Mutations in a nanobody designed against an archaeal ParE toxin

The target was ParE, the toxin of an archaeal type II toxin-antitoxin system, parDE. Its site combined strand residues with neighbouring helices rich in charged side chains.

Target sequence: MTNYKVLVSQTAAKELRVLEKSLQDRIKERLRGLSKDPINSTGRLDVKKLSGTGRNYSRLMVGDYRVIFFVDGMKIKVVRIAKRSDVYSWLD

Starting nanobody: QVQLQESGGGLVQAGGSLRLSCAASGTIGRIIYTGWYRQAPGKERELVAGIDEDGRTYYADSVKGRFTISRDNAKNTVYLQMNSLKPEDTAVYYCAVLSRSPDYPDYLELYWGQGTQVTVSS

Structure prediction before any mutation:
Amino acid sequence: MTNYKVLVSQTAAKELRVLEKSLQDRIKERLRGLSKDPINSTGRLDVKKLSGTGRNYSRLMVGDYRVIFFVDGMKIKVVRIAKRSDVYSWLD
Amino acid sequence: QVQLQESGGGLVQAGGSLRLSCAASGTIGRIIYTGWYRQAPGKERELVAGIDEDGRTYYADSVKGRFTISRDNAKNTVYLQMNSLKPEDTAVYYCAVLSRSPDYPDYLELYWGQGTQVTVSS
């Protein structure tokens, strides 16, 4: 099976490190699942495209958090990890 | 291409010890974090222990005092020393690594290993 490489921006890594350890673990495990099924063909992940941005970003929901990412070739690039209630346009 | 290889699993009697290793092959950037996870049959994967680049450690309550995570920077290898093993520690153990990206300096790379079986007989 094809595994996509998962890259986490330094900003997203800092955002991840301040979360509770159990939530960090859940996010990493969801990203492991995404790396094996980047189009979410199984529907096991809570993924939606973010329309209206200057880029083809998607978000993966994990609890109260959104993991903002885009696919670039065989890579998944995570750009932000932010609370659902604190949605900001950091995208471009 | 980076690959993570776990080793050191096996069959052990209750009360015994095992030492797991997680080594990266290929060109890997500086490791920021290593976590050990386990998954028993019919159960969800759980984080067992972790160590960051500053040497800060984390342990699940179920393993505190029995398991020790450590790092050998010269070998780019992380170990999980498992003492006083119990049958409920039986699981496949996986490592996951977050490292700096040599090709994308604004990114870290997240890798997962394939797992090694630990079986603790009563």

Numbering is sequential along each chain and follows no antibody scheme. All structures and binding changes were computed, and none was confirmed by measurement.

At the start, the nanobody's CDR3 ran along the target strand, with Leu108 and Leu110 making backbone hydrogen bonds to target Val8 and Val6. Framework residues met target Asp25, Glu29, Leu31 and Arg32. Every mutation was in the nanobody, and each mutant was compared with the parent sequence, the best design up to that point.

1. The CDR3 mutant Tyr107Leu/Leu108Val was predicted to bind far less well than the parent sequence. Tyr107 had covered target Leu7, Val8, Ser9 and Lys77, and Leu108 had touched target Ala13. The mutant could not be placed reliably, so the cost of these smaller side chains could only be inferred.

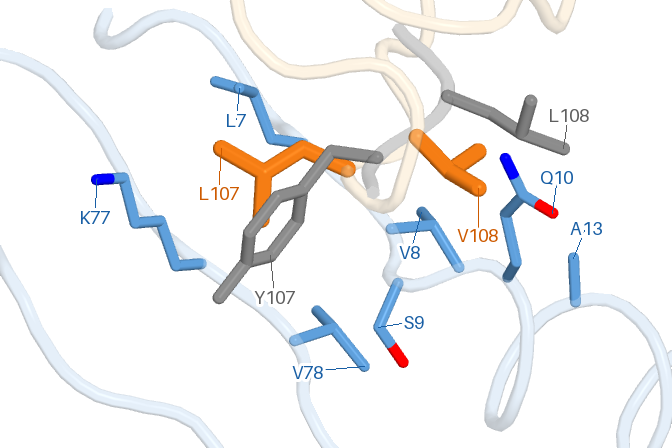
Tyr107Leu/Leu108Val laid onto the earlier design's pose near target Leu7, Val8 and Lys77, with old side chains gray, new ones orange and target residues blue. These views use one predicted model apiece and draw its polar contacts as dashes; the description keeps to bonds found in a majority of the models.

2. With Tyr58Glu/Glu109Tyr, modelled engagement of the target waned sharply. Tyr58 in CDR2 had rested against target Lys21, while Glu109 in CDR3 had formed a salt bridge with target Lys5. Tyrosine cannot supply that negative charge, a possible cause, but no dependable pose emerged.

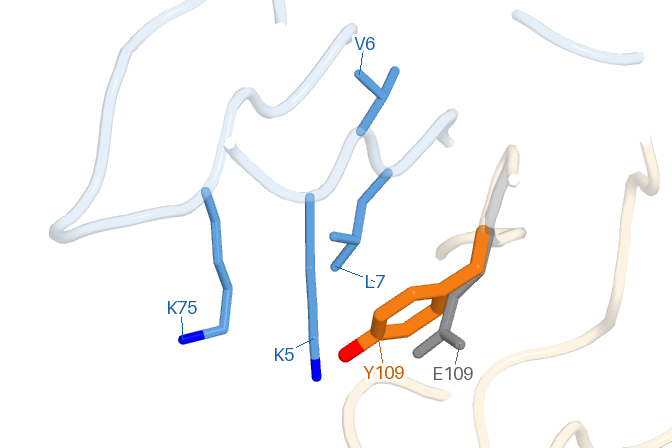
Glu109Tyr beside target Lys5 and Leu7.

3. Tyr58His/Tyr107Trp helped predicted binding and became the parent sequence. His58 stayed against target Lys21, and Trp107 covered the same residues as the tyrosine. Its larger ring may have buried more of target Leu7 and the hydrocarbon stem of Lys77, although neither mutation was tested alone. The gain came despite the loss of backbone hydrogen bonds from Pro105 and Asp106 to target Gln10.

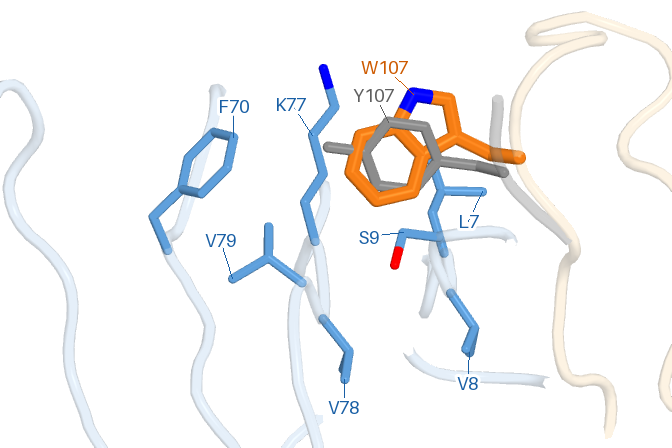
Tyr107Trp beside target Leu7, Val8, Ser9 and Lys77.

4. Ile32Leu/Glu53Asp/Leu108Tyr produced tighter computed binding and was carried forward. In CDR2, Glu53 had only grazed target Arg17, whereas Asp53 and the neighbouring Asp54 both formed salt bridges with it. Leu32 in CDR1 came just within reach of that arginine. Tyr108 kept the backbone bond and extended its packing from target Ala13 to Gln10. Charge pairing and broader coverage could both have contributed.

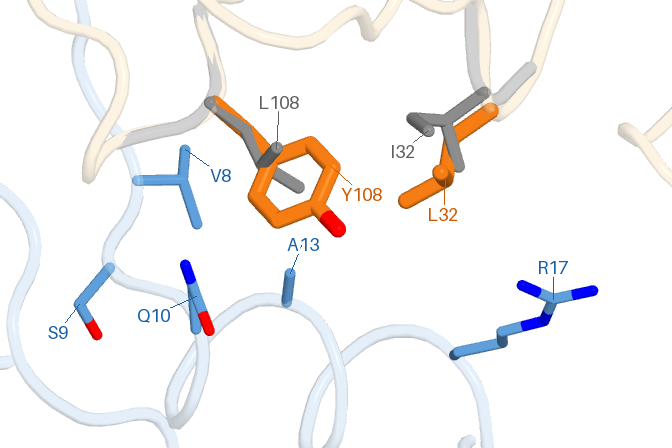
Leu108Tyr and Ile32Leu near target Gln10, Ala13 and Arg17.

5. The Trp107Phe/Glu109Ile mutant was expected to bind much worse. Phe107 retained the tryptophan's partners, but Ile109 touched only target Leu7, giving up the salt bridge to Lys5. Asp54 also parted from target Arg17. Lost charge pairing was a plausible cause, though the smaller ring may have added to it.

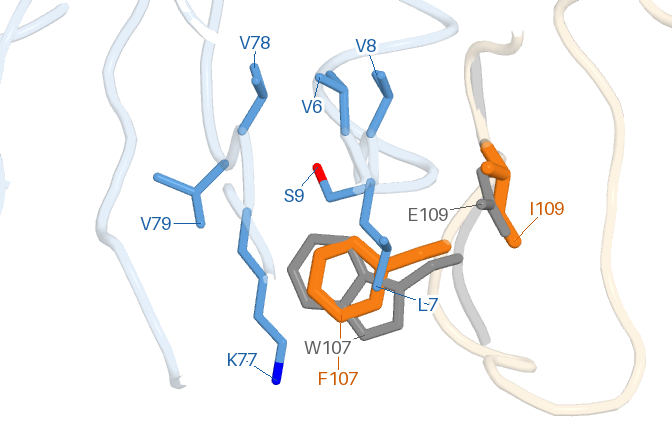
Trp107Phe/Glu109Ile near target Leu7 and Lys77.

6. Set against the parent sequence, Trp107Gln/Tyr108Met was far inferior in predicted binding. Flexible chains replaced the rings that had covered the target from Leu7 to Gln10, along with Ala13 and Lys77. They may have packed poorly, but the pose was too uncertain to tell.

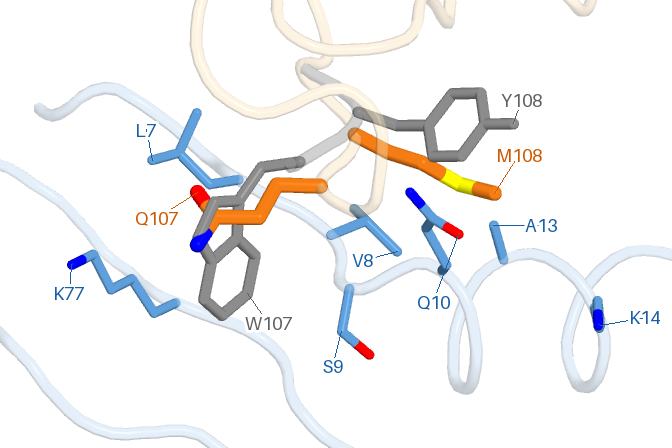
Trp107Gln/Tyr108Met laid onto the earlier design's pose near target Leu7, Gln10, Ala13 and Lys77.

7. Computed engagement fell steeply with Glu109Asp/Leu110Ile, and no trustworthy complex was obtained. Aspartate kept the charge but had less reach toward target Lys5. Isoleucine branches nearer the backbone than leucine, which had fitted against target Val6, Lys28 and Leu31. At least one of these conservative changes appeared poorly tolerated.

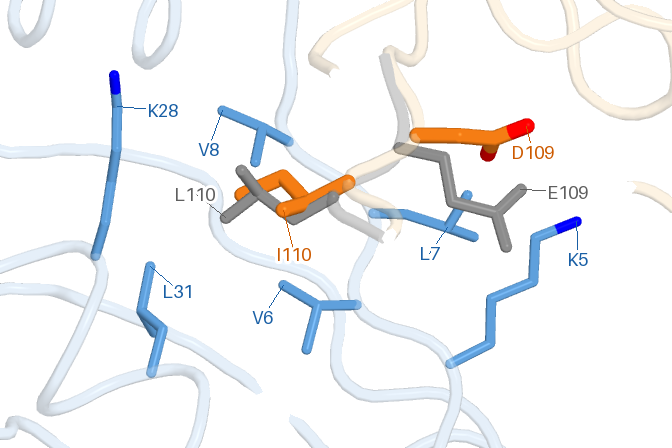
Glu109Asp/Leu110Ile near target Lys5, Val6, Lys28 and Leu31.

8. His58Glu/Glu109Val/Leu110Ile badly hurt predicted binding. Glu58 might have paired with target Lys21, where histidine had packed, but the model settled on no convincing pose. The mutant also removed the acid facing target Lys5 and reshaped position 110, leaving the causes entangled.

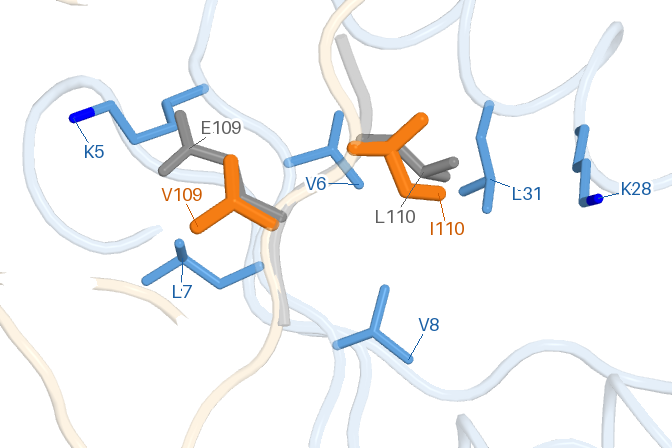
Glu109Val and Leu110Ile near target Lys5, Val6 and Leu31.

9. Glu109His/Leu110Asn gave much weaker modelled binding, with no reliable placement. Histidine offered target Lys5 no negative charge, and asparagine put a polar amide where leucine had met target Val6 and Leu31. Either mismatch could have been responsible.

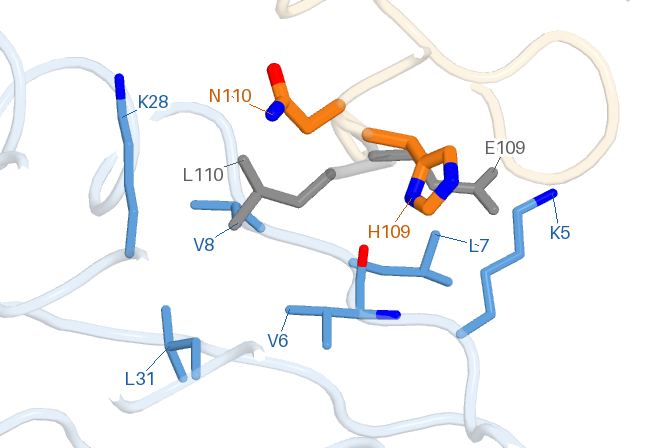
Glu109His/Leu110Asn near target Lys5, Val6 and Leu31.

10. The CDR3 mutant Asp106Tyr/Leu110Val was predicted to bind far worse, and its pose was unresolved. Asp106 had only brushed target Gln10, whereas Leu110 had been well embedded. The shorter valine was therefore the likelier culprit, though a bulky Tyr106 could have disturbed the loop.

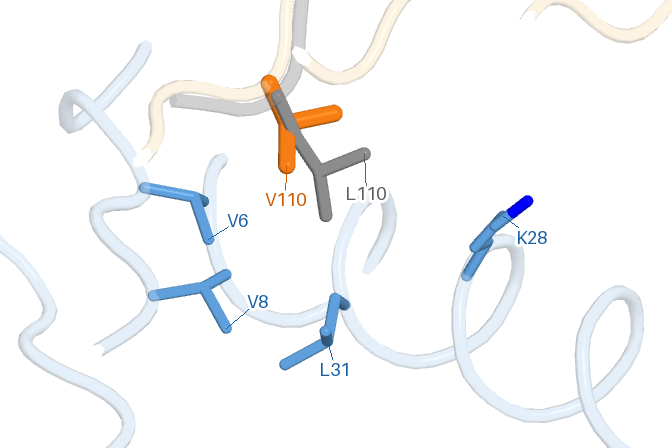
Leu110Val near target Val6, Lys28 and Leu31.

11. Leu32Phe/Ser101Gly/Leu110Ile was far inferior to the parent sequence in computed binding. Phe32 packed more fully on target Arg17, while Gly101 in CDR3 lost a faint contact with target Leu7. Ile110 kept the backbone bond and touched target Val6 and Val8, but left Lys28 and Leu31. Framework Trp112 traded target Val6 for Lys28. This suggested that isoleucine could follow the strand without reaching the helix, although glycine may also have loosened the loop.

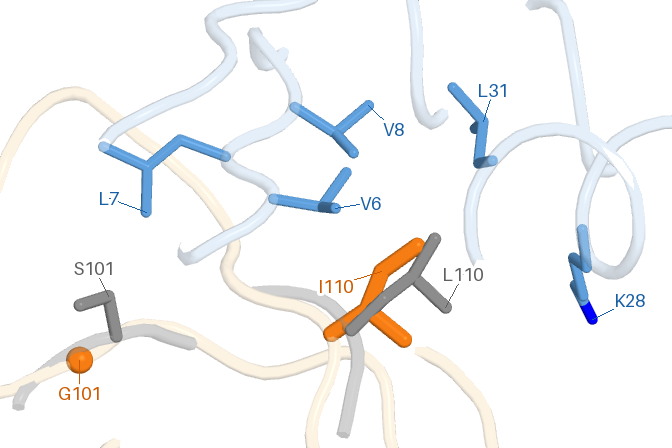
Leu110Ile and Ser101Gly near target Val6, Leu7, Val8 and Leu31.

12. Predicted engagement waned with Tyr104Leu/Tyr108Leu/Leu110Met. Leu104 in CDR3 preserved contact with target Leu7 and Lys75, and Met110 still reached target Leu31, exchanging Lys28 for Val8. Leu108, however, no longer packed on target Gln10 or Ala13. Both salt bridges to target Arg17 and the contact of Tyr33 with target Lys28 disappeared. These losses apparently outweighed a new bridge from Asp103 to target Lys5.

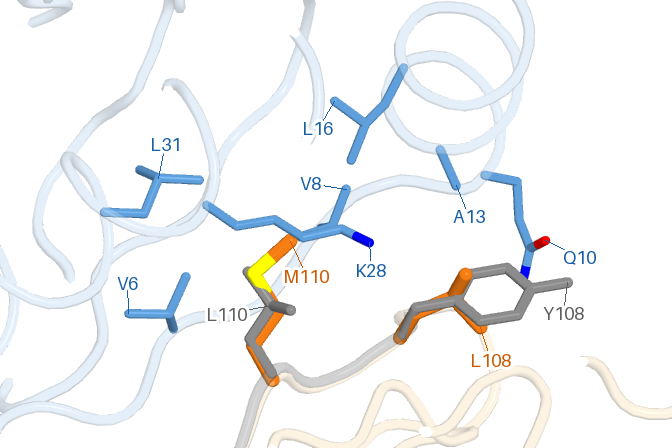
Leu110Met and Tyr108Leu near target Val6, Gln10, Ala13 and Leu31.

13. Arg100Asn/Trp107Tyr hurt modelled binding. Asn100 in CDR3 gave up a marginal contact with target Gln10, Tyr107 kept the tryptophan's partners, and Asp54 lost its bridge to target Arg17. These small differences explained little, but the result agreed with mutant 3 in suggesting a preference for tryptophan.

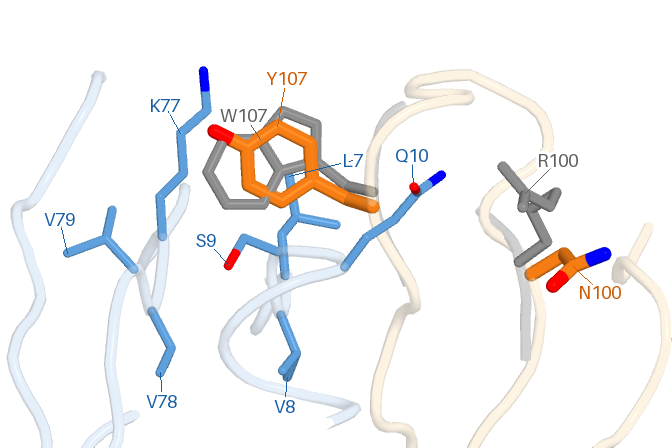
Trp107Tyr and Arg100Asn near target Leu7, Gln10 and Lys77.

14. Leu98Phe/Trp107Ser produced weaker predicted binding. In CDR3, Leu98 had scarcely reached target Val8, whereas Phe98 packed on Val8 and Ala13. Ser107 retained only target Leu7, probably too great a loss of coverage to offset. Asp103 gained a bridge to target Lys5, while Tyr33 left target Lys28 and Asp54 left target Arg17.

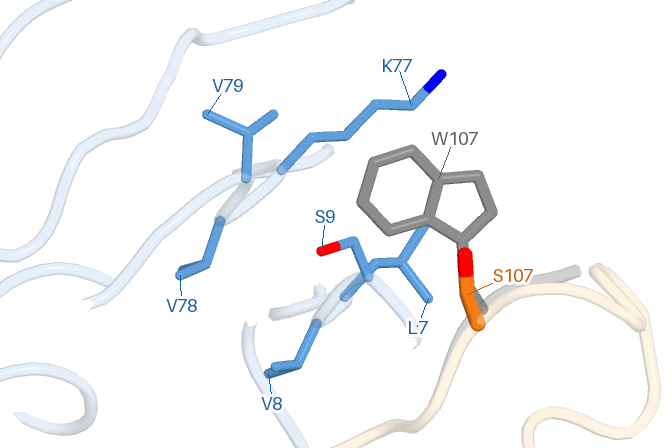
Trp107Ser beside target Leu7, Ser9 and Lys77.

15. The Tyr33Ser/Leu98Phe mutant was expected to bind better and became the parent sequence. Phe98 now packed on target Val8, Ala13, Leu16 and Lys28. Ser33 in CDR1 hydrogen-bonded to that lysine, where tyrosine had packed, and its small size may have made room for the phenyl ring. Leu32 settled against target Arg17. Asp54 lost its bridge here too, suggesting that it was dispensable, and Glu109 lost packing on target Lys5 but kept its salt bridge.

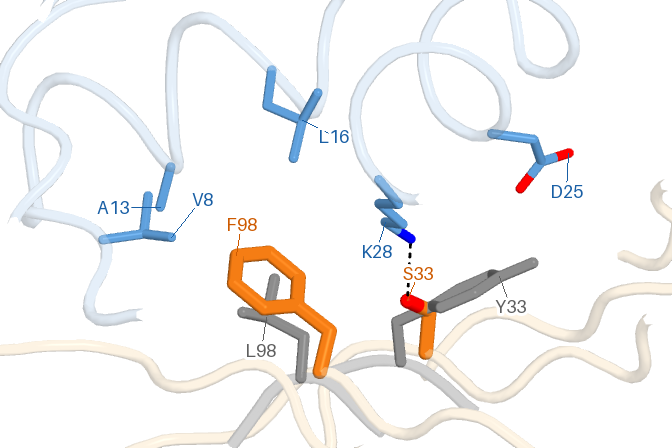
Tyr33Ser/Leu98Phe near target Val8, Ala13, Leu16 and Lys28.

16. Ser33Leu/Tyr104Glu/Tyr108Phe was far inferior in predicted binding. Glu104 gained salt bridges to target Lys75 and Lys77, as did Asp103 to target Lys5, and Phe108 kept the tyrosine's contacts. Leu33, however, could not hydrogen-bond to target Lys28 and hardly touched it. Leu32, Asp52 and His58 lost their links to target Arg17, Lys21 and Asp25, respectively. Added charge pairs along the strands seemingly did not compensate for a looser hold on the helices.

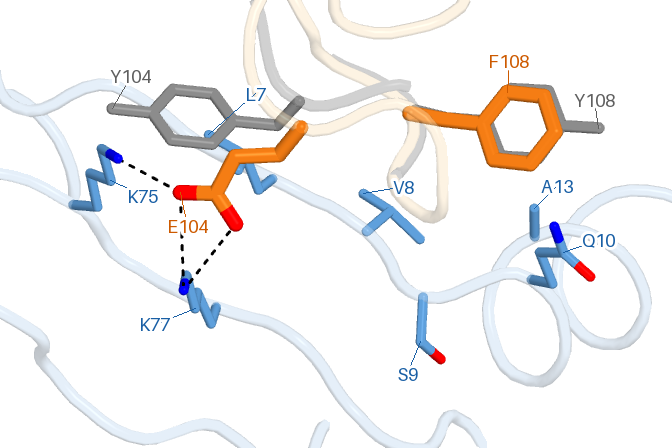
Tyr108Phe and Tyr104Glu near target Gln10, Ala13, Lys75 and Lys77.

17. Computed engagement dropped greatly with Phe98Tyr/Tyr104Arg/Glu109Ile. Tyr98 brought a hydroxyl to a largely hydrophobic patch and lost target Ala13. Arg104 left target Leu7 and Lys75, perhaps repelled by the nearby lysines. Ile109 touched target Lys5 without a salt bridge, and Leu32 and Asp53 disengaged from target Arg17. No single cause could be separated.

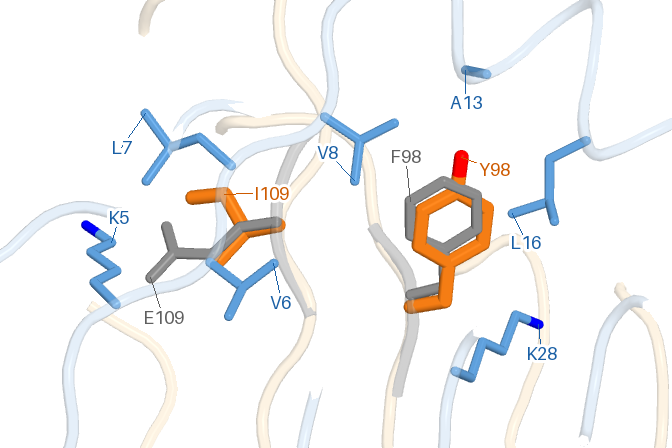
Phe98Tyr and Glu109Ile near target Lys5, Val8, Ala13 and Leu16.

The best design was mutant 15, which carried Ile32Leu/Tyr33Ser/Glu53Asp/Tyr58His/Leu98Phe/Tyr107Trp/Leu108Tyr. It had a confidently modelled interface and was predicted to bind far better than the starting nanobody.

Final nanobody: QVQLQESGGGLVQAGGSLRLSCAASGTIGRILSTGWYRQAPGKERELVAGIDDDGRTHYADSVKGRFTISRDNAKNTVYLQMNSLKPEDTAVYYCAVFSRSPDYPDWYELYWGQGTQVTVSS

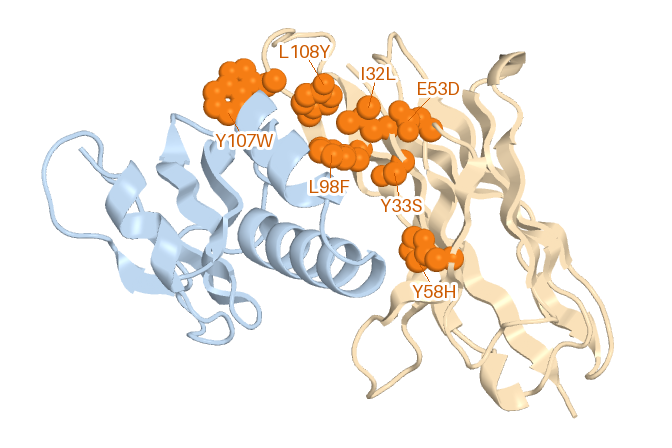
The final complex, with the target pale blue, the nanobody pale orange and side chains that differ from the start as orange spheres.

The predictions favored a CDR3 paired through its backbone with target Val6 and Val8 and flanked by large side chains. These were Trp107 over target Leu7 and Lys77, Tyr108 against target Gln10 and Ala13, and Phe98 against target Val8 and Leu16. They also favored keeping Glu109 opposite target Lys5 and Leu110 against target Val6 and Leu31. Every mutant that altered either fared worse, although always alongside other mutations.

On the helices, the preferred design placed Asp52 and Asp53 opposite target Lys21 and Arg17, a small polar Ser33 at target Lys28, and His58 between target Lys21 and Asp25. Framework Tyr37, Arg45, Leu47 and Trp112 also contributed contacts but were never varied. The predictions argued against shrinking position 107, removing or shortening the acid at 109, placing β-branched or polar residues at 110, and adding salt bridges at the expense of the helix contacts.